# A nanobody against a Chloroflexota NUDIX protein

The starting design is a 119-residue nanobody modelled against a NUDIX domain-containing protein from a Chloroflexota bacterium. Every structure and binding outcome here comes from prediction, with nothing measured.

Target: MWVQVAANVAVERDDGLLLVKLNYGPRSGRWALPGGLVEDDETTEAAARRETEEETGLRVELDGLLTTWMRPGFPVLVVIYRGRIVGGDLKPAPEEASDVAFFPRAELPPLAELAWPSTAHGVDTWRAFETPRP

Starting nanobody: QVQLVESGGGLVQAGGSLRLSCAASGIISDLNFQGWYRQAPGKERELVAGIMIGRDKIYYADSVKGRFTISRDNAKNTVYLQMNSLKPEDTAVYYCAAADFRKGEDLYWGQGTQVTVSS

Numbering is sequential along each chain, without an antibody scheme. The nanobody's CDR3 lays Phe101 on a hydrophobic patch formed by target Leu37, Phe74, Pro75 and Val76, while its Asp106 pairs with target Arg27. CDR2 gathers around target Trp2, and its Arg55 forms a salt bridge with target Asp40. Each round alters the best design so far, called the parent.

## 1. Arg102 to Lys, Lys103 to Thr, Asp106 to Asn

In CDR3, Arg102 rests on target Leu37 and Lys103 on target Tyr24. Asp106, besides its salt bridge, touches target Pro26 and hydrogen-bonds to target Trp116. The predicted effect is negative. The variant cannot be placed reliably, so the lost charge pair is only one possible cause.

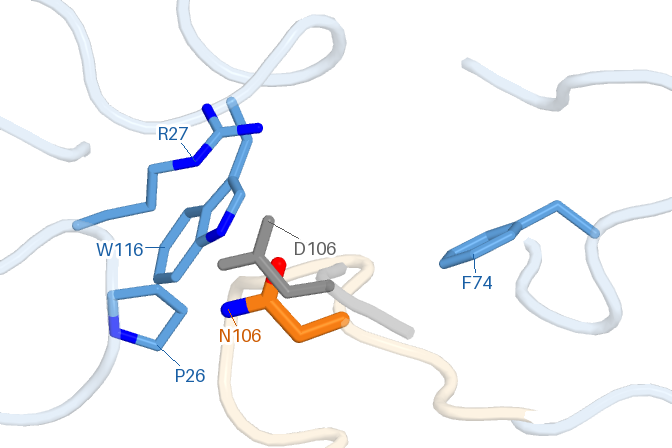
Asp106 to Asn near target Pro26, Arg27 and Trp116, with the old side chain gray, the new one orange and target residues blue. Dashes in these pictures mark polar contacts in a single prediction; the text follows the consensus of the predictions, so the two can differ.

## 2. Ile58 to Pro, Arg102 to Lys, Glu105 to Leu

Ile58 in CDR2 has no lasting contact, and Arg102 lies on target Leu37. Glu105 in CDR3 sits among target Trp69, Phe74 and Trp116, hydrogen-bonding to target Ser118. The predicted effect is positive, and this variant becomes the parent.

Leu105 meets target Phe74, Val76 and Trp116, Lys102 keeps target Leu37, and Pro58 stays clear. Elsewhere, Phe33 gains target Trp2, and Arg55 trades its salt bridge for a hydrogen bond to the backbone of target Val3. Leucine probably suits these aromatic surroundings better than a carboxylate, which is costly to strip of water, though its contribution is not isolated.

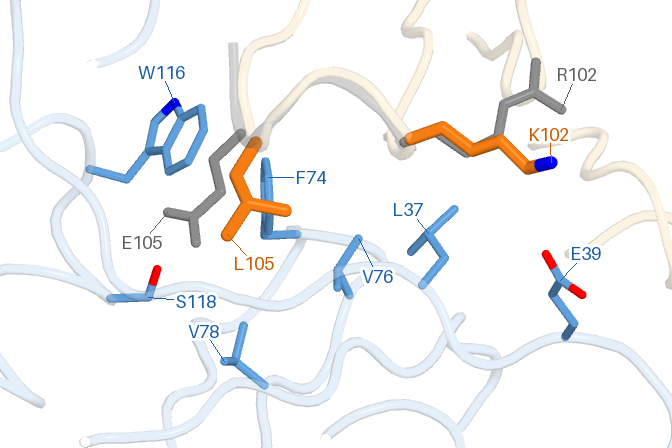
Glu105 to Leu and Arg102 to Lys, with target Leu37, Phe74, Val76 and Trp116.

## 3. Phe33 to Ile, Ile53 to Phe, Phe101 to Ile

Phe33 in CDR1 spans target Trp2 and Pro75, Ile53 in CDR2 grazes target Gln4, and Phe101 covers the hydrophobic patch. Together the substitutions have a strongly negative predicted effect. No dependable pose emerges; branched isoleucines may be poor replacements for broad, flat rings.

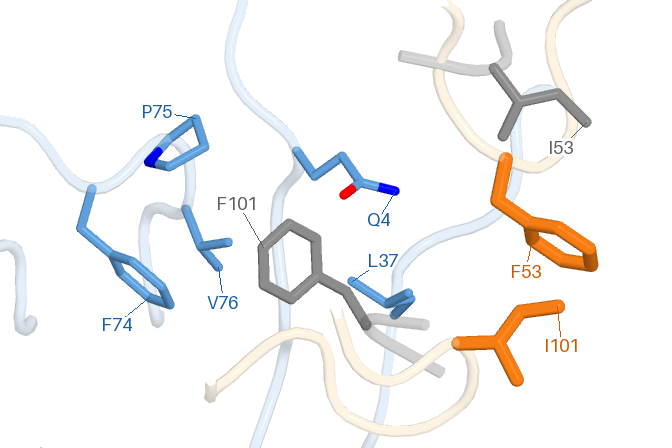
Phe101 to Ile and Ile53 to Phe, with target Gln4, Leu37 and Phe74.

## 4. Gly50 to Ala, Gly104 to Phe, Asp106 to Leu

Gly50 in CDR2 just reaches target Trp2, Gly104 in CDR3 brushes target Trp116, and Asp106 pairs with target Arg27. The predicted effect is strongly negative, leaving the binding position uncertain. Leucine cannot make aspartate's polar bonds, and the glycine sites may lack room for side chains.

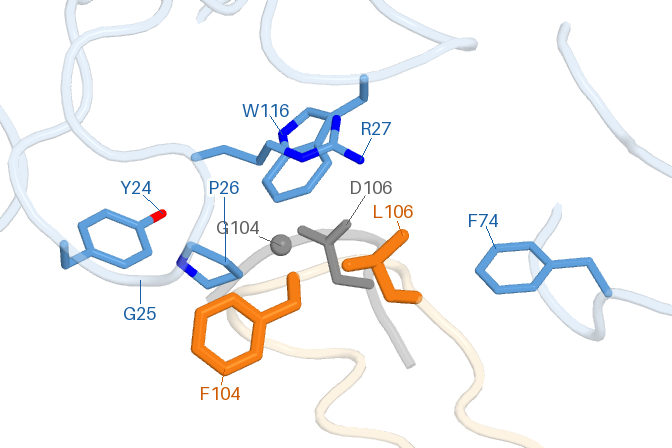
Asp106 to Leu and Gly104 to Phe, with target Tyr24, Arg27 and Trp116.

## 5. Tyr59 to Arg, Phe101 to Leu, Gly104 to Arg

Tyr59 in CDR2 leans on target Trp2, Phe101 occupies the patch, and Gly104 skims target Trp116. A large negative effect is predicted, with no trustworthy pose. Removing aromatic rings while adding charges beside tryptophans plausibly spoils the packing.

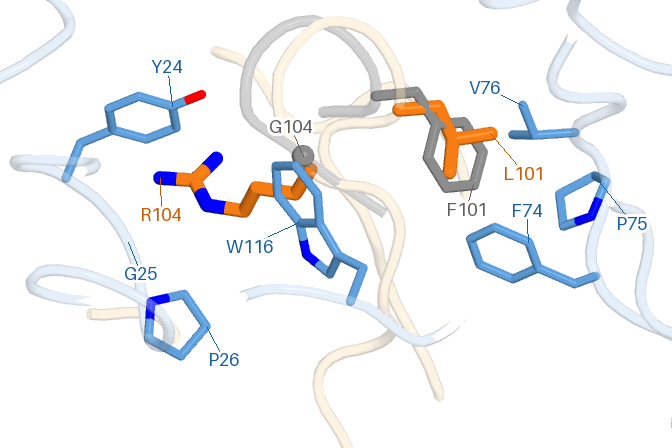
Phe101 to Leu and Gly104 to Arg, with target Phe74, Val76 and Trp116.

## 6. Phe33 to Leu, Ile51 to Phe

Phe33 contacts target Trp2 and Pro75, while Ile51 in CDR2 hardly reaches that tryptophan. The predicted effect is sharply negative, and the complex is unresolved. Either losing the ring at 33 or crowding the base of CDR2 could be responsible.

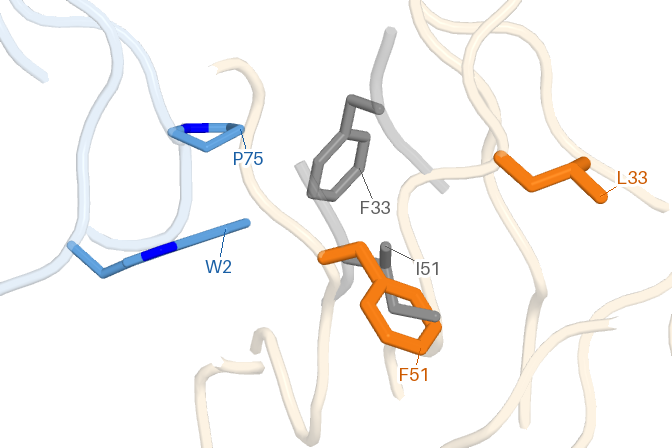
Phe33 to Leu and Ile51 to Phe, overlaid on the parent's pose beside target Trp2 and Pro75.

## 7. Lys57 to Ser, Pro58 to Thr

In CDR2, Lys57 only grazes target Trp2, and Pro58 has no steady partner. The predicted effect is strongly positive, and both substitutions pass into the new parent.

Ser57 hydrogen-bonds to target Trp2, which Thr58 touches lightly. Arg55 leaves target Trp2 and Val3 and recovers its salt bridge with target Asp40. A short hydroxyl side chain may fit here better than a long, mobile lysine, and removing proline may free the backbone. The round cannot separate these effects.

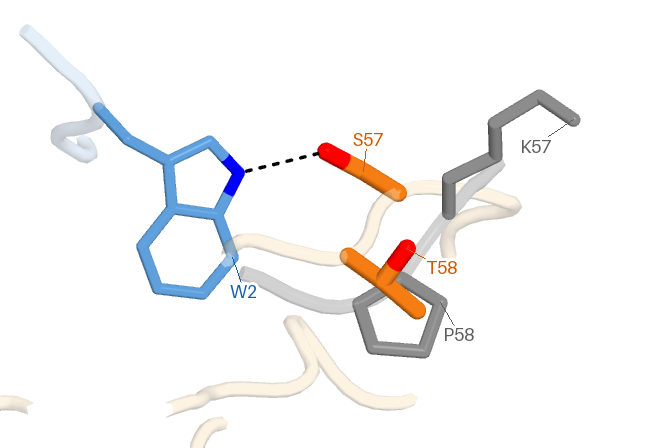
Lys57 to Ser and Pro58 to Thr beside target Trp2.

## 8. Met52 to Arg, Ala99 to Leu, Leu107 to Val

Met52 in CDR2 lies along target Trp2, Val3 and Gln4. In CDR3, Ala99 has no regular contact and Leu107 touches target Phe74. The predicted effect is strongly negative.

The nanobody shifts: Arg52 pairs with target Asp40, Leu99 meets target Gln4, Phe74 and Val76, and Val107 meets target Arg71 and Phe74. These gains apparently fail to repay losses that include the hydrogen bonds from Ser57 to target Trp2 and from framework Tyr37 to target Gly73.

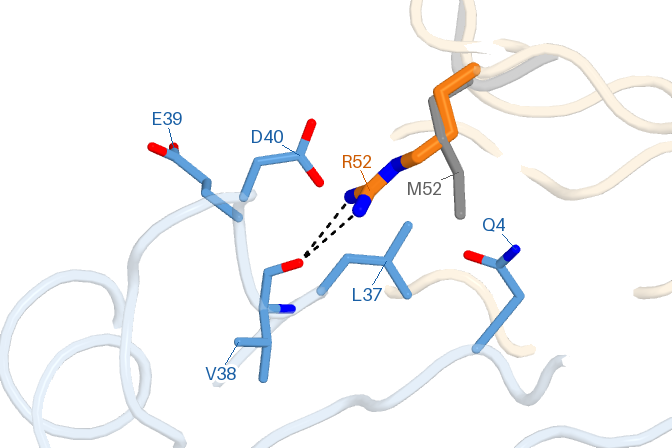
Met52 to Arg near target Gln4, Glu39 and Asp40, with the parent overlaid on the new pose.

## 9. Lys103 to Thr, Leu107 to Val

Lys103 lies against target Tyr24, and Leu107 against target Phe74. Shortening both has a large negative predicted effect. There is no reliable pose to inspect, but the shorter, beta-branched residues may reach less well or alter the loop's shape.

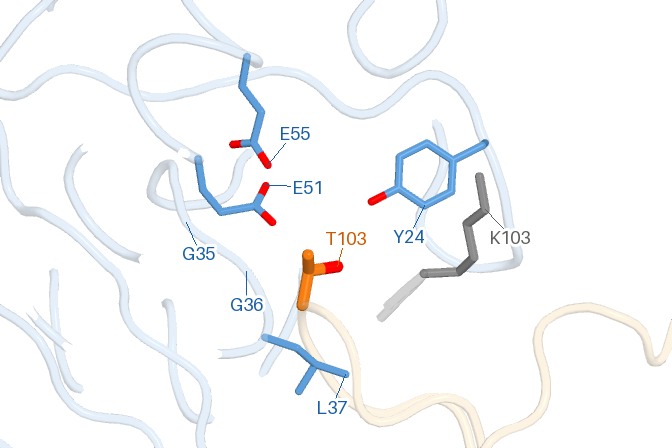
Lys103 to Thr, overlaid on the parent's pose near target Tyr24, Gly35 and Leu37.

## 10. Met52 to Arg, Lys103 to Thr

Met52 covers target Trp2 through Gln4, and Lys103 meets target Tyr24. The predicted effect is strongly negative, with no settled placement. Packing may suffer in CDR2 and CDR3 at once.

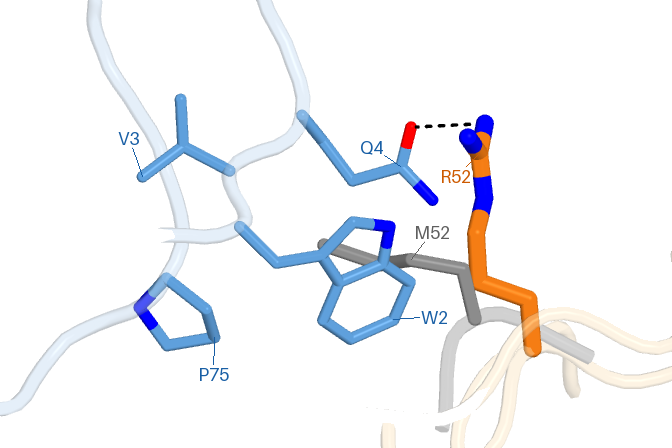
Met52 to Arg, with target Trp2, Val3, Gln4 and Pro75.

## 11. Asn32 to Ser, Ala99 to Leu, Lys103 to Thr

Asn32 in CDR1 brushes target Gln4 and Leu37, Ala99 has no steady partner, and Lys103 rests on target Tyr24. This combination's predicted effect is strongly negative.

Ser32 hydrogen-bonds to target Gln4, Leu99 grazes target Gln4, Pro75 and Val76, and Thr103 moves to target Gly25. Meanwhile Phe101 loses target Phe74 and Pro75, and Lys102 loses target Leu37, which probably outweighs the new bond.

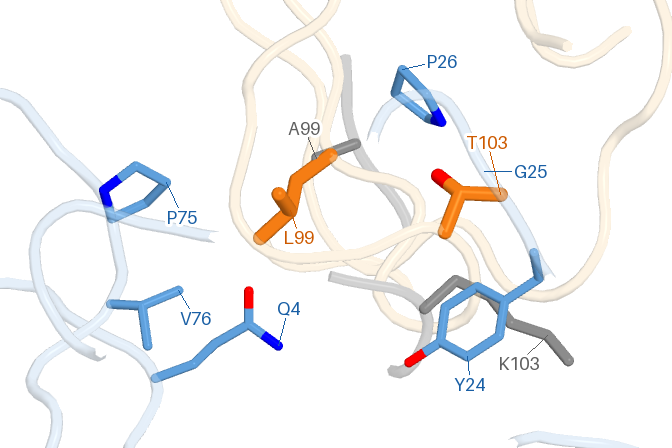
Lys103 to Thr and Ala99 to Leu, with target Gln4, Tyr24, Gly25 and Pro75.

## 12. Asp106 to Asn, Leu107 to Val

Asp106 engages target Pro26, Arg27 and Trp116, and Leu107 touches target Phe74. The predicted effect is negative.

Val107 keeps target Phe74 and Asn106 still touches target Trp116, but the salt bridge to target Arg27 becomes a hydrogen bond. The pose shifts, parting Arg55 from target Asp40 and Phe101 from target Phe74. The charge at 106 may help hold the nanobody in register.

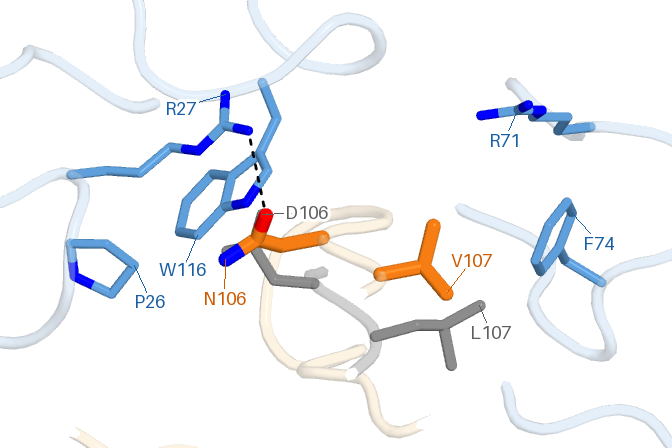
Asp106 to Asn and Leu107 to Val, with target Arg27, Phe74 and Trp116.

## 13. Asn32 to Ser, Ala99 to Leu

Asn32 lightly touches target Gln4 and Leu37, while Ala99 makes no lasting contact. The predicted effect is strongly negative, even with Lys103 retained.

Ser32 again bonds to target Gln4, and Leu99 makes only glancing contacts. Phe101 loses target Phe74, Pro75 and Val76. Leucine at 99 approaches this patch in rounds 8 and 11 too, so it may intrude on the existing packing, though it is never tested alone.

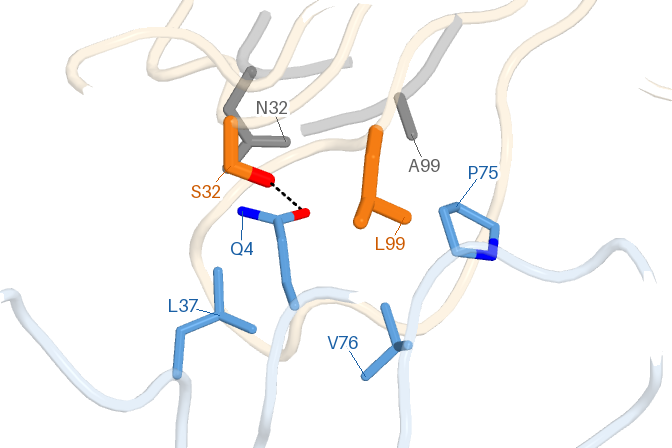
Asn32 to Ser and Ala99 to Leu, with target Gln4, Leu37, Pro75 and Val76.

## 14. Met52 to Tyr, Phe101 to Lys

Met52 follows the target's N-terminal segment, and Phe101 sits on the hydrophobic patch. A strongly negative effect is predicted, without a credible pose. Lysine would bring charge to a nonpolar surface, and tyrosine may be too rigid to replace methionine.

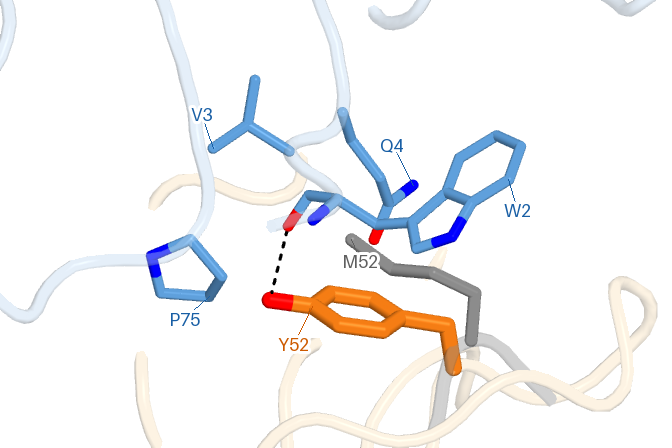
Met52 to Tyr beside target Trp2, Val3 and Gln4.

## 15. Met52 to Arg, Phe101 to Ser, Lys103 to Thr

These nanobody residues contact the target's N-terminal segment, hydrophobic patch and Tyr24, respectively. The predicted effect is heavily negative. No convincing complex forms in the model, perhaps because so much packing surface changes together.

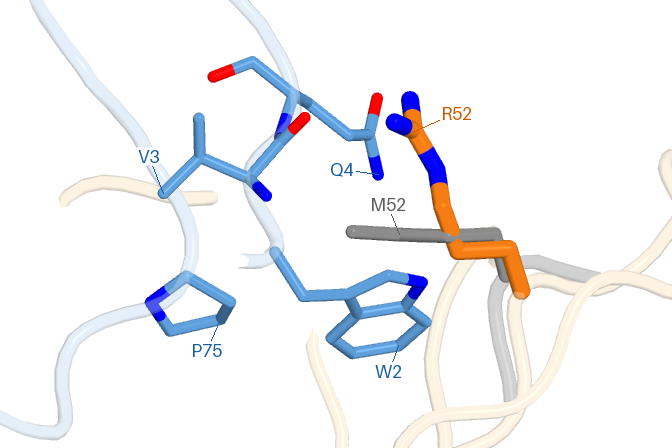
Met52 to Arg, overlaid on the parent's pose near target Trp2, Val3 and Gln4.

## 16. Ile28 to Val, Asp106 to Asn

Ile28 in CDR1 has no steady contact, whereas Asp106 bonds to target Arg27 and Trp116. The predicted effect is strongly negative.

Val28 stays clear, and Asn106 rests on target Pro26 and Trp116 without either polar bond, making the lost carboxylate the likelier cause. The contacts do not clearly explain why the penalty exceeds that of round 12.

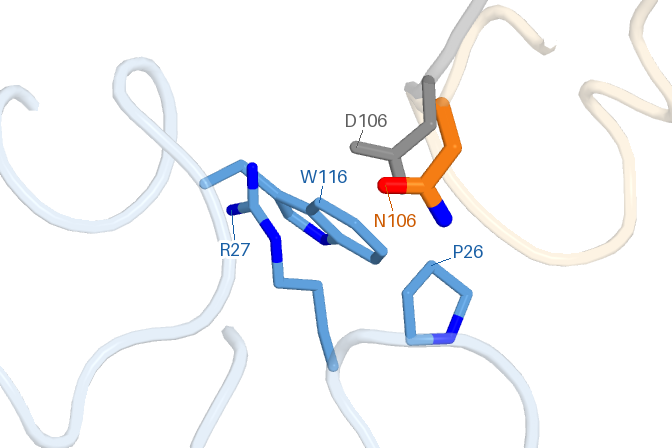
Asp106 to Asn, with target Pro26, Arg27 and Trp116.

## What the predictions favor

The best design comes from round 7 and differs from the start by Lys57 to Ser, Ile58 to Thr, Arg102 to Lys and Glu105 to Leu. Its predicted improvement is large, although confidence in the modelled interface is moderate.

Final nanobody: QVQLVESGGGLVQAGGSLRLSCAASGIISDLNFQGWYRQAPGKERELVAGIMIGRDSTYYADSVKGRFTISRDNAKNTVYLQMNSLKPEDTAVYYCAAADFKKGLDLYWGQGTQVTVSS

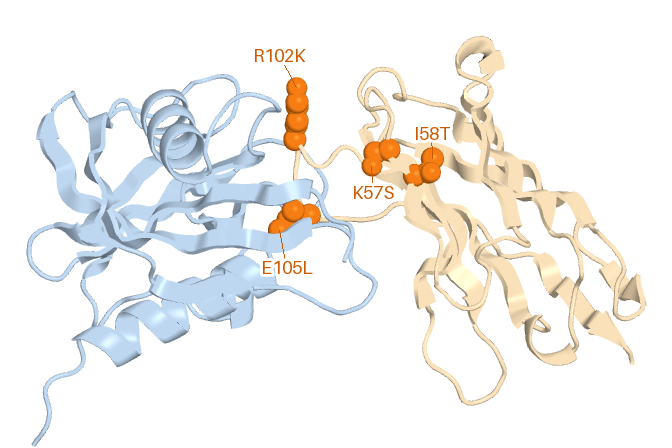
The final complex, with the target pale blue, the nanobody pale orange and side chains that differ from the start as orange spheres.

The predictions favor a hydrophobic CDR3 face, with Phe101, Leu105 and Leu107 gathered around target Phe74. Beside it, they favor a carboxylate at binder position 106 for target Arg27 and Trp116, and long side chains at 102 and 103 for target Leu37 and Tyr24.

Around target Trp2, the preferred binder offers aromatic Phe33 and Tyr59, flexible Met52 and a small hydrogen-bonding residue at 57. Its Arg55 pairs with target Asp40, and its Tyr37 bonds to the backbone of target Gly73.

Because substitutions always come in groups, lessons about single positions remain inferences. With that limit, the predictions argue against removing the binder's rings at 33 and 101, neutralizing 106, shortening 103 or 107, enlarging 52, 99 or 104, and gaining any new contact at the expense of packing on the hydrophobic patch.